User: The target is the GNAT family acetyltransferase YjcF from Thioalkalivibrio: MSRIRIREASWPADREALEAVRCEVFIKEQNVPRTLEFDGLDATALHWLALAEDHEPVGTLRLLPSGQIGRMAVLPAYRGRKIGSRLLHHAIAAAEAHGWHEVWLNAQHTRRSFYAPHGFIVISDVFEDAGIPHQRMLRRLHRSMAMAS

The starting minibinder is: SEEAESRRLMLELAALIGNFVVRSAREGLHGEQPEFARRFAELFEKISSEDARAIIEMLDAMIRELASRGEAARREREFLRSLRERLARILAAR

Predicted starting complex, target first:
Amino acid sequence: MSRIRIREASWPADREALEAVRCEVFIKEQNVPRTLEFDGLDATALHWLALAEDHEPVGTLRLLPSGQIGRMAVLPAYRGRKIGSRLLHHAIAAAEAHGWHEVWLNAQHTRRSFYAPHGFIVISDVFEDAGIPHQRMLRRLHRSMAMAS
Amino acid sequence: SEEAESRRLMLELAALIGNFVVRSAREGLHGEQPEFARRFAELFEKISSEDARAIIEMLDAMIRELASRGEAARREREFLRSLRERLARILAAR
């Protein structure tokens, strides 16, 4: 049983690993057009990788400066192991550390139950994106109190 | 290294503008926009030309996203366009 480690990733240094997971999940599995998946925003975004044994990349998440969480992907063989929840936790913690007041995402309608336990609430009507119903969900953040060093 | 420090500052700048735009739209902090823009430009002058171009590309993407939200985001969109123009002049002066 492989141990999964999650770390912040850099777009220049970790680009191949991030693209590999996102291509597998979004382009191959979900049929997202490549030009929509790679939208020019990756260089200024925060990224995370979930890594299995031998540094195999198995999961990703992207956090845009607007507070938008997206590009959350976990390879099929690694689903059901809370990797998505752990990735989401890292992104929320980073947004809090940067002093952001909220994060948000466009959830597939069927995925709302995944985000609700993480404090996200629905804030929009249902809308379609690529023929799939979505809703925007938002979580307000509480700024961490400074700890004396 | 100078490259690592520029990238660190670039990521910090990206987070600052993202957070400011969200706060401005939610809390009505439009009066703070001029001071924010001045501080942002000062830090922008310290990053490499490559990282500066990445910030400009990000602003362009943010402006496009806000345009899809219509009138509700007009002030934020206009602010970002003004900032983007100022930063483009700073970069061009290099």

Where do they meet?

Reply: Binder helices 1 and 3 lie against target loops bearing Leu41, Thr44, Pro65 and Trp100, with the target's charged Glu102 and Arg136 on nearby strands. All structures here are computed, and every verdict on binding is a prediction from a modelled interface, not a measurement.

User: The starting design is the baseline. How does R7K/A14M/A15W/I55Q fare against it?

Reply: It is a poorer predicted binder. In the baseline, helix 1 residues Arg7, Ala14 and Ala15 rest against target Pro12, Pro65 and Trp100 respectively, while Ile55 on helix 3 grazes target Thr44. The variant cannot be placed reliably. Enlarging both alanines may crowd the interface, though no substitution is isolated.

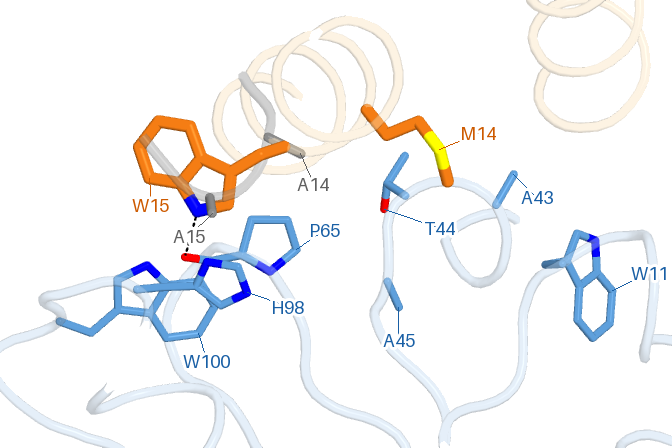
A15W and A14M near target Thr44, Pro65 and Trp100, with old side chains gray, new ones orange and target residues blue. These views use one predicted model apiece and draw its polar contacts as dashes; a bond that most other predictions lack is treated as absent in the text.

User: What about R69E alone?

Reply: That gives a poorer predicted binder. Arg69 on binder helix 3 sits near target Arg136, so glutamate might seem to turn repulsion into attraction. Yet no dependable pose emerges, and the contacts do not explain why.

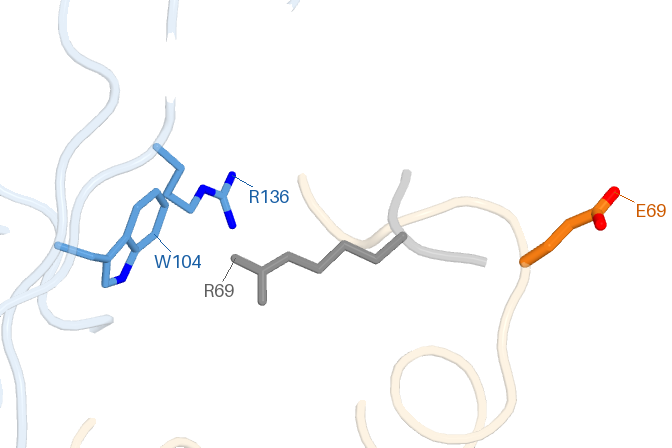
R69E, overlaid on the baseline pose, with target Trp104 and Arg136.

User: And E12F/N19R/V22A/A54F?

Reply: This variant is a poorer predicted binder too. Binder Asn19 and Val22 originally meet target Trp100 and Glu102 respectively, binder Ala54 brushes target Thr44, and binder Glu12 has no lasting partner. The new placement is uncertain, so added bulk and lost packing are only possible causes.

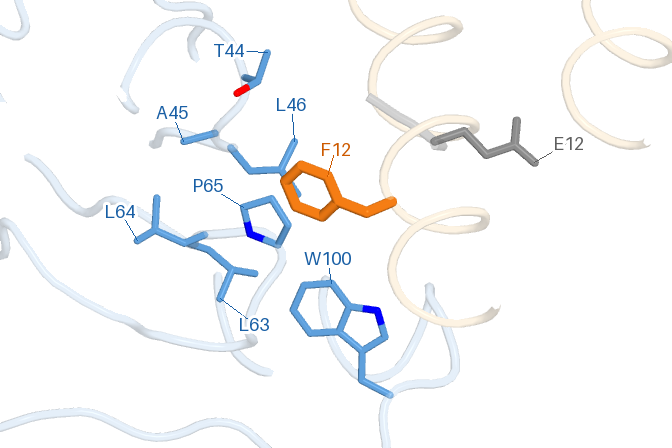
E12F with target Leu46, Pro65 and Trp100.

User: What does D51N do?

Reply: It makes a far better predicted binder and becomes the baseline. Neither aspartate nor asparagine at this helix 3 position touches the target steadily, although binder Arg7 gains contact with target Ser10. Removing a negative charge may help indirectly, but the contacts hardly account for so large a gain.

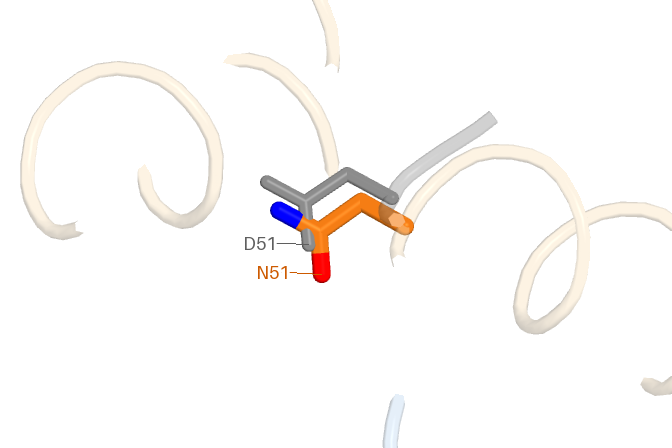
D51N, with no target residue close enough to draw.

User: With Asn51 in place, how does A54D compare?

Reply: The result is a better predicted binder, and Asp54 is carried forward. Binder Ala54 only skims target Ala43 and Thr44, whereas aspartate settles against Ala43. Binder Arg7 loses target Ser10. A little more reach from helix 3 may suit this loop.

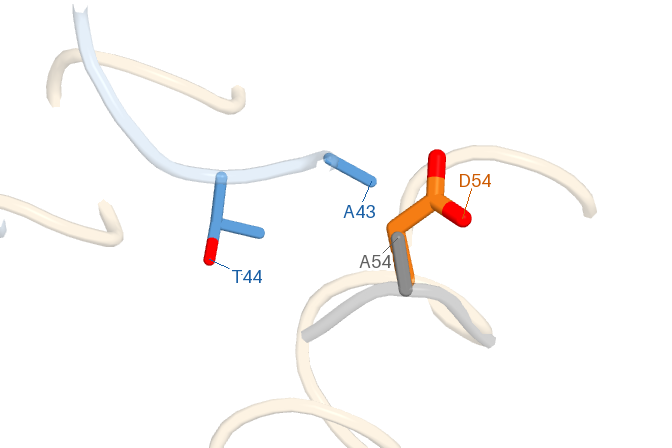
A54D beside target Ala43 and Thr44.

User: What comes of M10A/L11P/R26P/E57R?

Reply: A far poorer predicted binder. In the baseline, binder Met10 and Leu11 lie against target Thr44, binder Arg26 forms a salt bridge with target Glu102, and binder Glu57 meets target Gly40. The variant has no trustworthy pose. Proline lacks the backbone hydrogen that a helix uses for bonding, so two in helix 1 plausibly distort it, though the other substitutions may contribute.

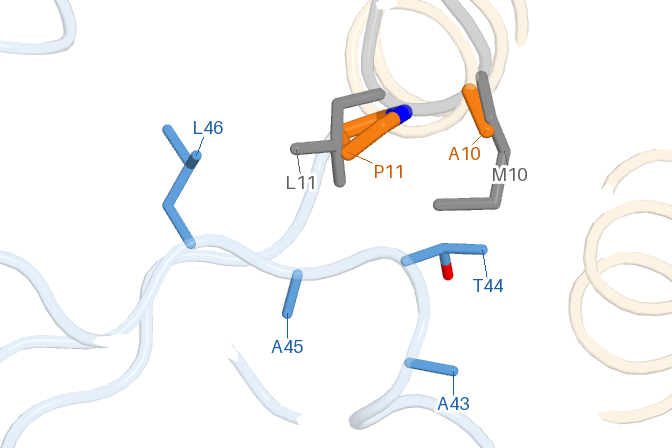
L11P and M10A, overlaid on the baseline pose, with target Ala43, Thr44 and Leu46.

User: How does the trial of G18L/R26M/E57I/R64L turn out?

Reply: It yields a much poorer predicted binder. Binder Leu18 presses on target Ser66, which glycine only grazed, and binder Ile57 keeps the contact with target Gly40. However, replacing binder Arg26 and Arg64 removes the salt bridge to target Glu102 and a hydrogen bond to the backbone of target Asp39. Hydrophobic side chains cannot supply either.

Packing also shifts toward target Pro65 and Gly40, while helix 1 loses contacts with target Pro12 and Thr44. Both the missing polar links and the added bulk at position 18 could be responsible.

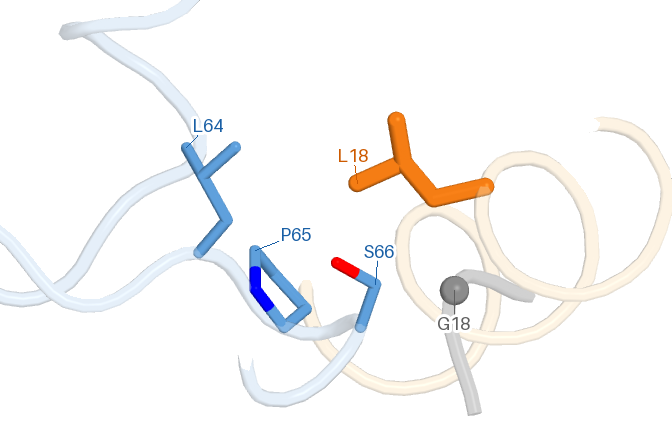
G18L with target Leu64, Pro65 and Ser66.

User: What about A14I/E57S/M58I/R64D?

Reply: This is also a far poorer predicted binder. Beforehand, binder Ala14 fits against target Thr44 and Pro65, and binder Met58 against target Leu41 and Thr44, while binder Glu57 and Arg64 engage target Gly40 and Asp39. No reliable complex is modelled afterward. Branched isoleucines may fit badly, and aspartate cannot donate arginine's hydrogen bond.

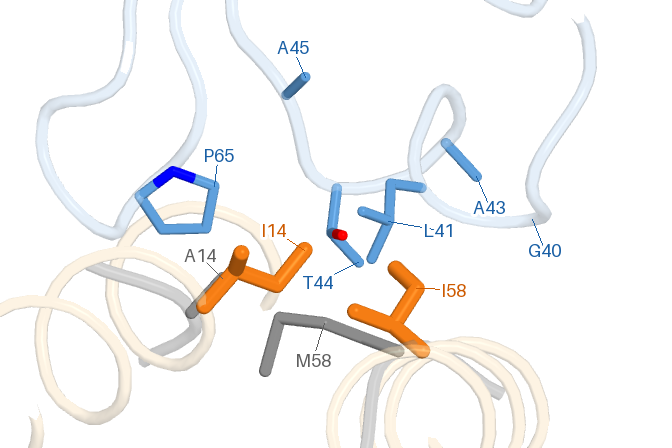
M58I and A14I, overlaid on the baseline pose, with target Leu41, Thr44 and Pro65.

User: And N19Q by itself?

Reply: It is a comparable predicted binder, so the baseline stays. Asn19 on binder helix 1 hydrogen bonds to the backbone of target Pro65, including a link between the two backbones. The longer glutamine loses that link but still bonds to Pro65 and reaches target Trp100, perhaps an even trade.

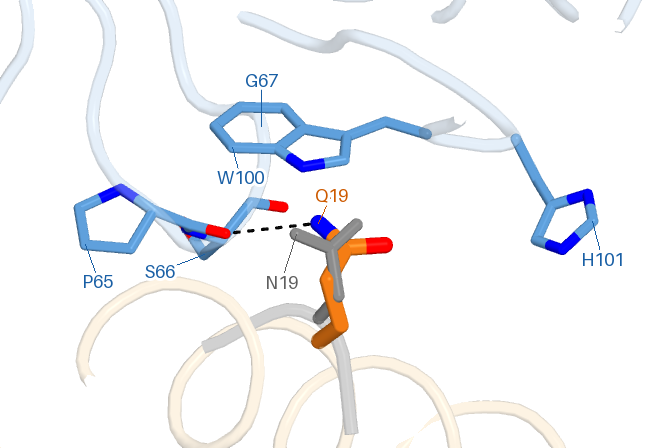
N19Q with target Pro65, Ser66 and Trp100.

User: What happens with L11F/E12R/N19Q/F40Y?

Reply: Together they make a better predicted binder, and all four enter the baseline. Where binder Leu11 touched target Thr44, Phe11 nestles among target Leu46, Pro65, His98 and Trp100, a largely nonpolar patch suited to an aromatic ring. Binder Gln19 bonds to the backbone of target Pro65 and lies against target Ser66 and Trp100.

Binder positions 12 and 40, the latter on helix 2, have no steady target contact before or after. Binder Ala61 gains target Gly40, while binder Ala14 and Val22 loosen from target Thr44 and Ser66 respectively. This trial cannot credit any one substitution.

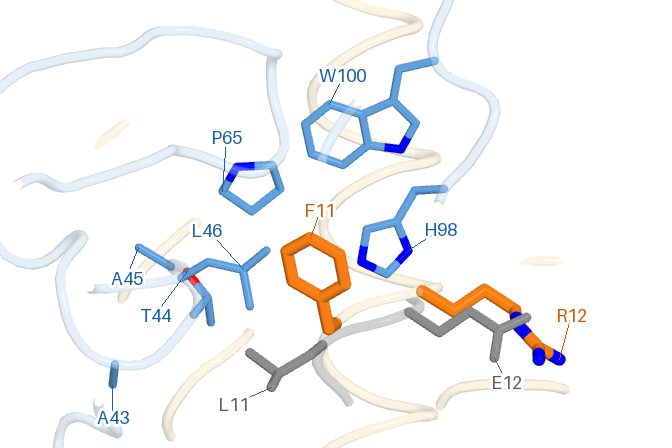
L11F and E12R with target Leu46, Pro65, His98 and Trp100.

User: From there, how does F11L/V22E/R26V/A61L do?

Reply: As a predicted binder it is about level, and it is not kept. Binder Leu11 returns from the nonpolar patch to target Thr44. Binder Val26 gives up the salt bridge to target Glu102, while binder Glu22 forms one with target Arg136, despite sitting near the negative Glu102. One bridge may offset the other.

Binder Leu61 touches target Gly40 and Leu41 as alanine did. Elsewhere in the binder, Ala14 gains some packing, and Gln19, Glu57 and Met58 lose some.

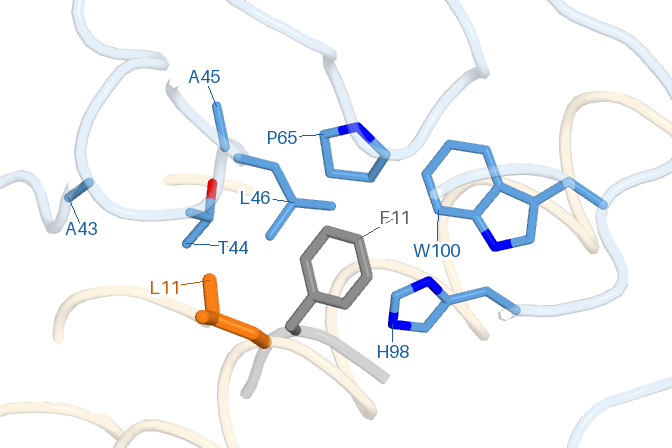
F11L with target Thr44, Leu46, His98 and Trp100.

User: What does D54E change?

Reply: It leaves a poorer predicted binder. Binder Asp54 sits against target Ala43, but glutamate only brushes Ala43 and Thr44. Binder Phe11 also loses target Pro65, and binder Arg64 its bond to target Asp39. Since the charge is unchanged, the extra length is the likely problem.

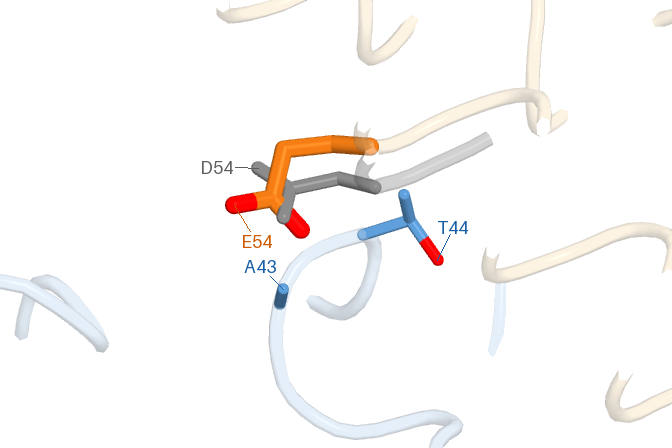
D54E beside target Ala43 and Thr44.

User: And M10W?

Reply: That single substitution produces a far poorer predicted binder. Met10 on binder helix 1 rests on target Thr44, and with tryptophan the binder has no convincing placement. The rigid double ring probably cannot fit where flexible methionine does.

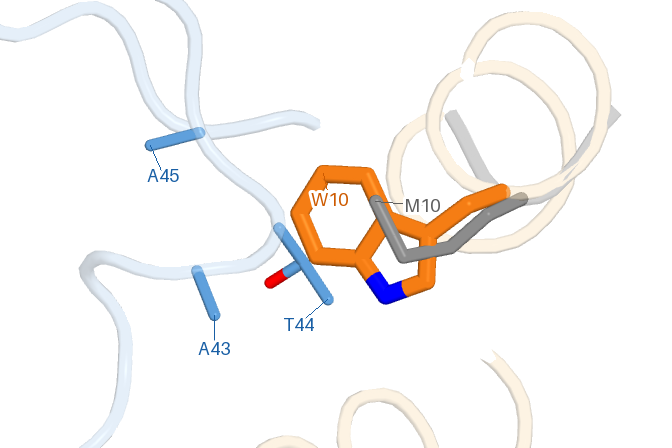
M10W, overlaid on the baseline pose, with target Ala43, Thr44 and Ala45.

User: How about F11L/A15G/Q19I/M58N?

Reply: A much poorer predicted binder results. In the baseline, binder Phe11, Ala15 and Gln19 all engage target Pro65 and Trp100, and binder Met58 covers target Leu41 and Thr44. The new contacts cannot be modelled with confidence. Glycine may loosen helix 1, isoleucine has no side-chain hydrogen bond to offer, and asparagine may suit the nonpolar contact poorly, but these effects cannot be separated.

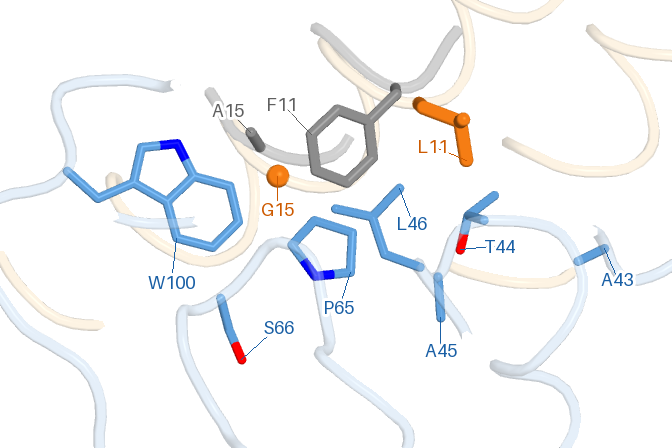
F11L and A15G, overlaid on the baseline pose, with target Leu46, Pro65 and Trp100.

User: What does F11L do on its own?

Reply: It is a roughly equivalent predicted binder, so Phe11 stays. Leucine exchanges the ring's contacts with target Leu46, Pro65, His98 and Trp100 for target Thr44. Binder Arg7 gains a hydrogen bond to the backbone of target Ala43, while binder Arg64 loses its bond to target Asp39. The binder's Ala14 and Val22 gain packing as its Gln19 and Ala61 lose some. These shifts may compensate, which suggests the ring alone does not explain the earlier gain.

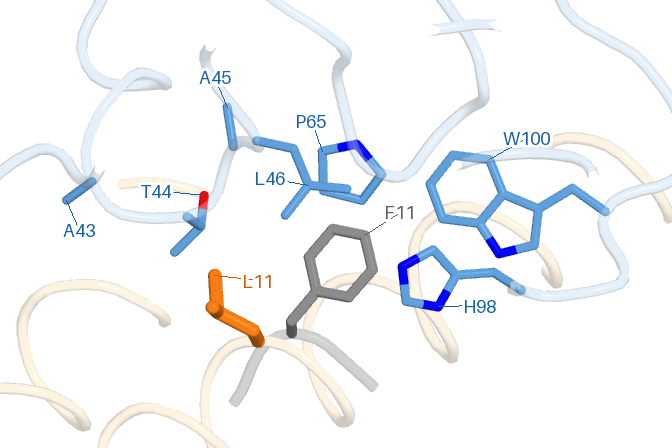
F11L with target Ala43, Thr44, Leu46 and Pro65.

User: Which design is best overall?

Reply: The one carrying L11F/E12R/N19Q/F40Y/D51N/A54D, a far better predicted binder than the start, with a confidently modelled interface. Its sequence is: SEEAESRRLMFRLAALIGQFVVRSAREGLHGEQPEFARRYAELFEKISSENARDIIEMLDAMIRELASRGEAARREREFLRSLRERLARILAAR

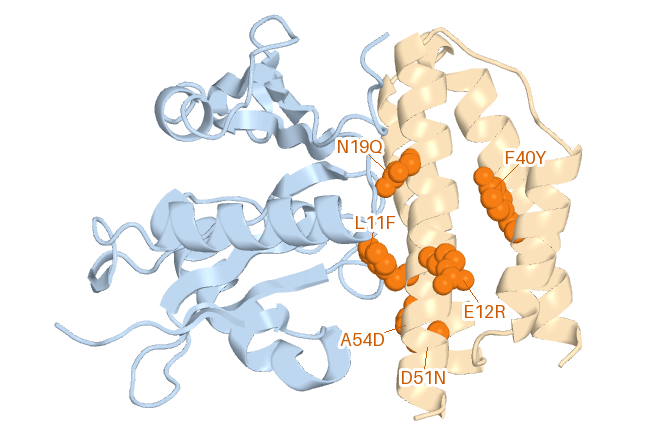
The final complex, with the target pale blue, the binder pale orange and side chains that differ from the start as orange spheres.

User: What does this target want from a binder?

Reply: On binder helix 1, the predictions favor methionine over tryptophan at 10, against target Thr44, and accept either phenylalanine or leucine at 11. They appear to favor small residues at 14 and 15 and an amide at 19, around target Pro65 and Trp100, though that evidence comes mostly from combined substitutions. A salt bridge may help, from binder Arg26 to target Glu102 or from binder Glu22 to target Arg136.

On binder helix 3, single substitutions support asparagine over aspartate at 51, despite its lack of steady contact, and aspartate over alanine or glutamate at 54, against target Ala43. Binder Glu57, Met58, Ala61 and Arg64 supply packing and a backbone-directed hydrogen bond along the target loop from Asp39 to Thr44.

The predictions disfavor glutamate at binder position 69, along with combinations that put prolines in helix 1, enlarge its small interface residues, or remove both Arg26 and Arg64.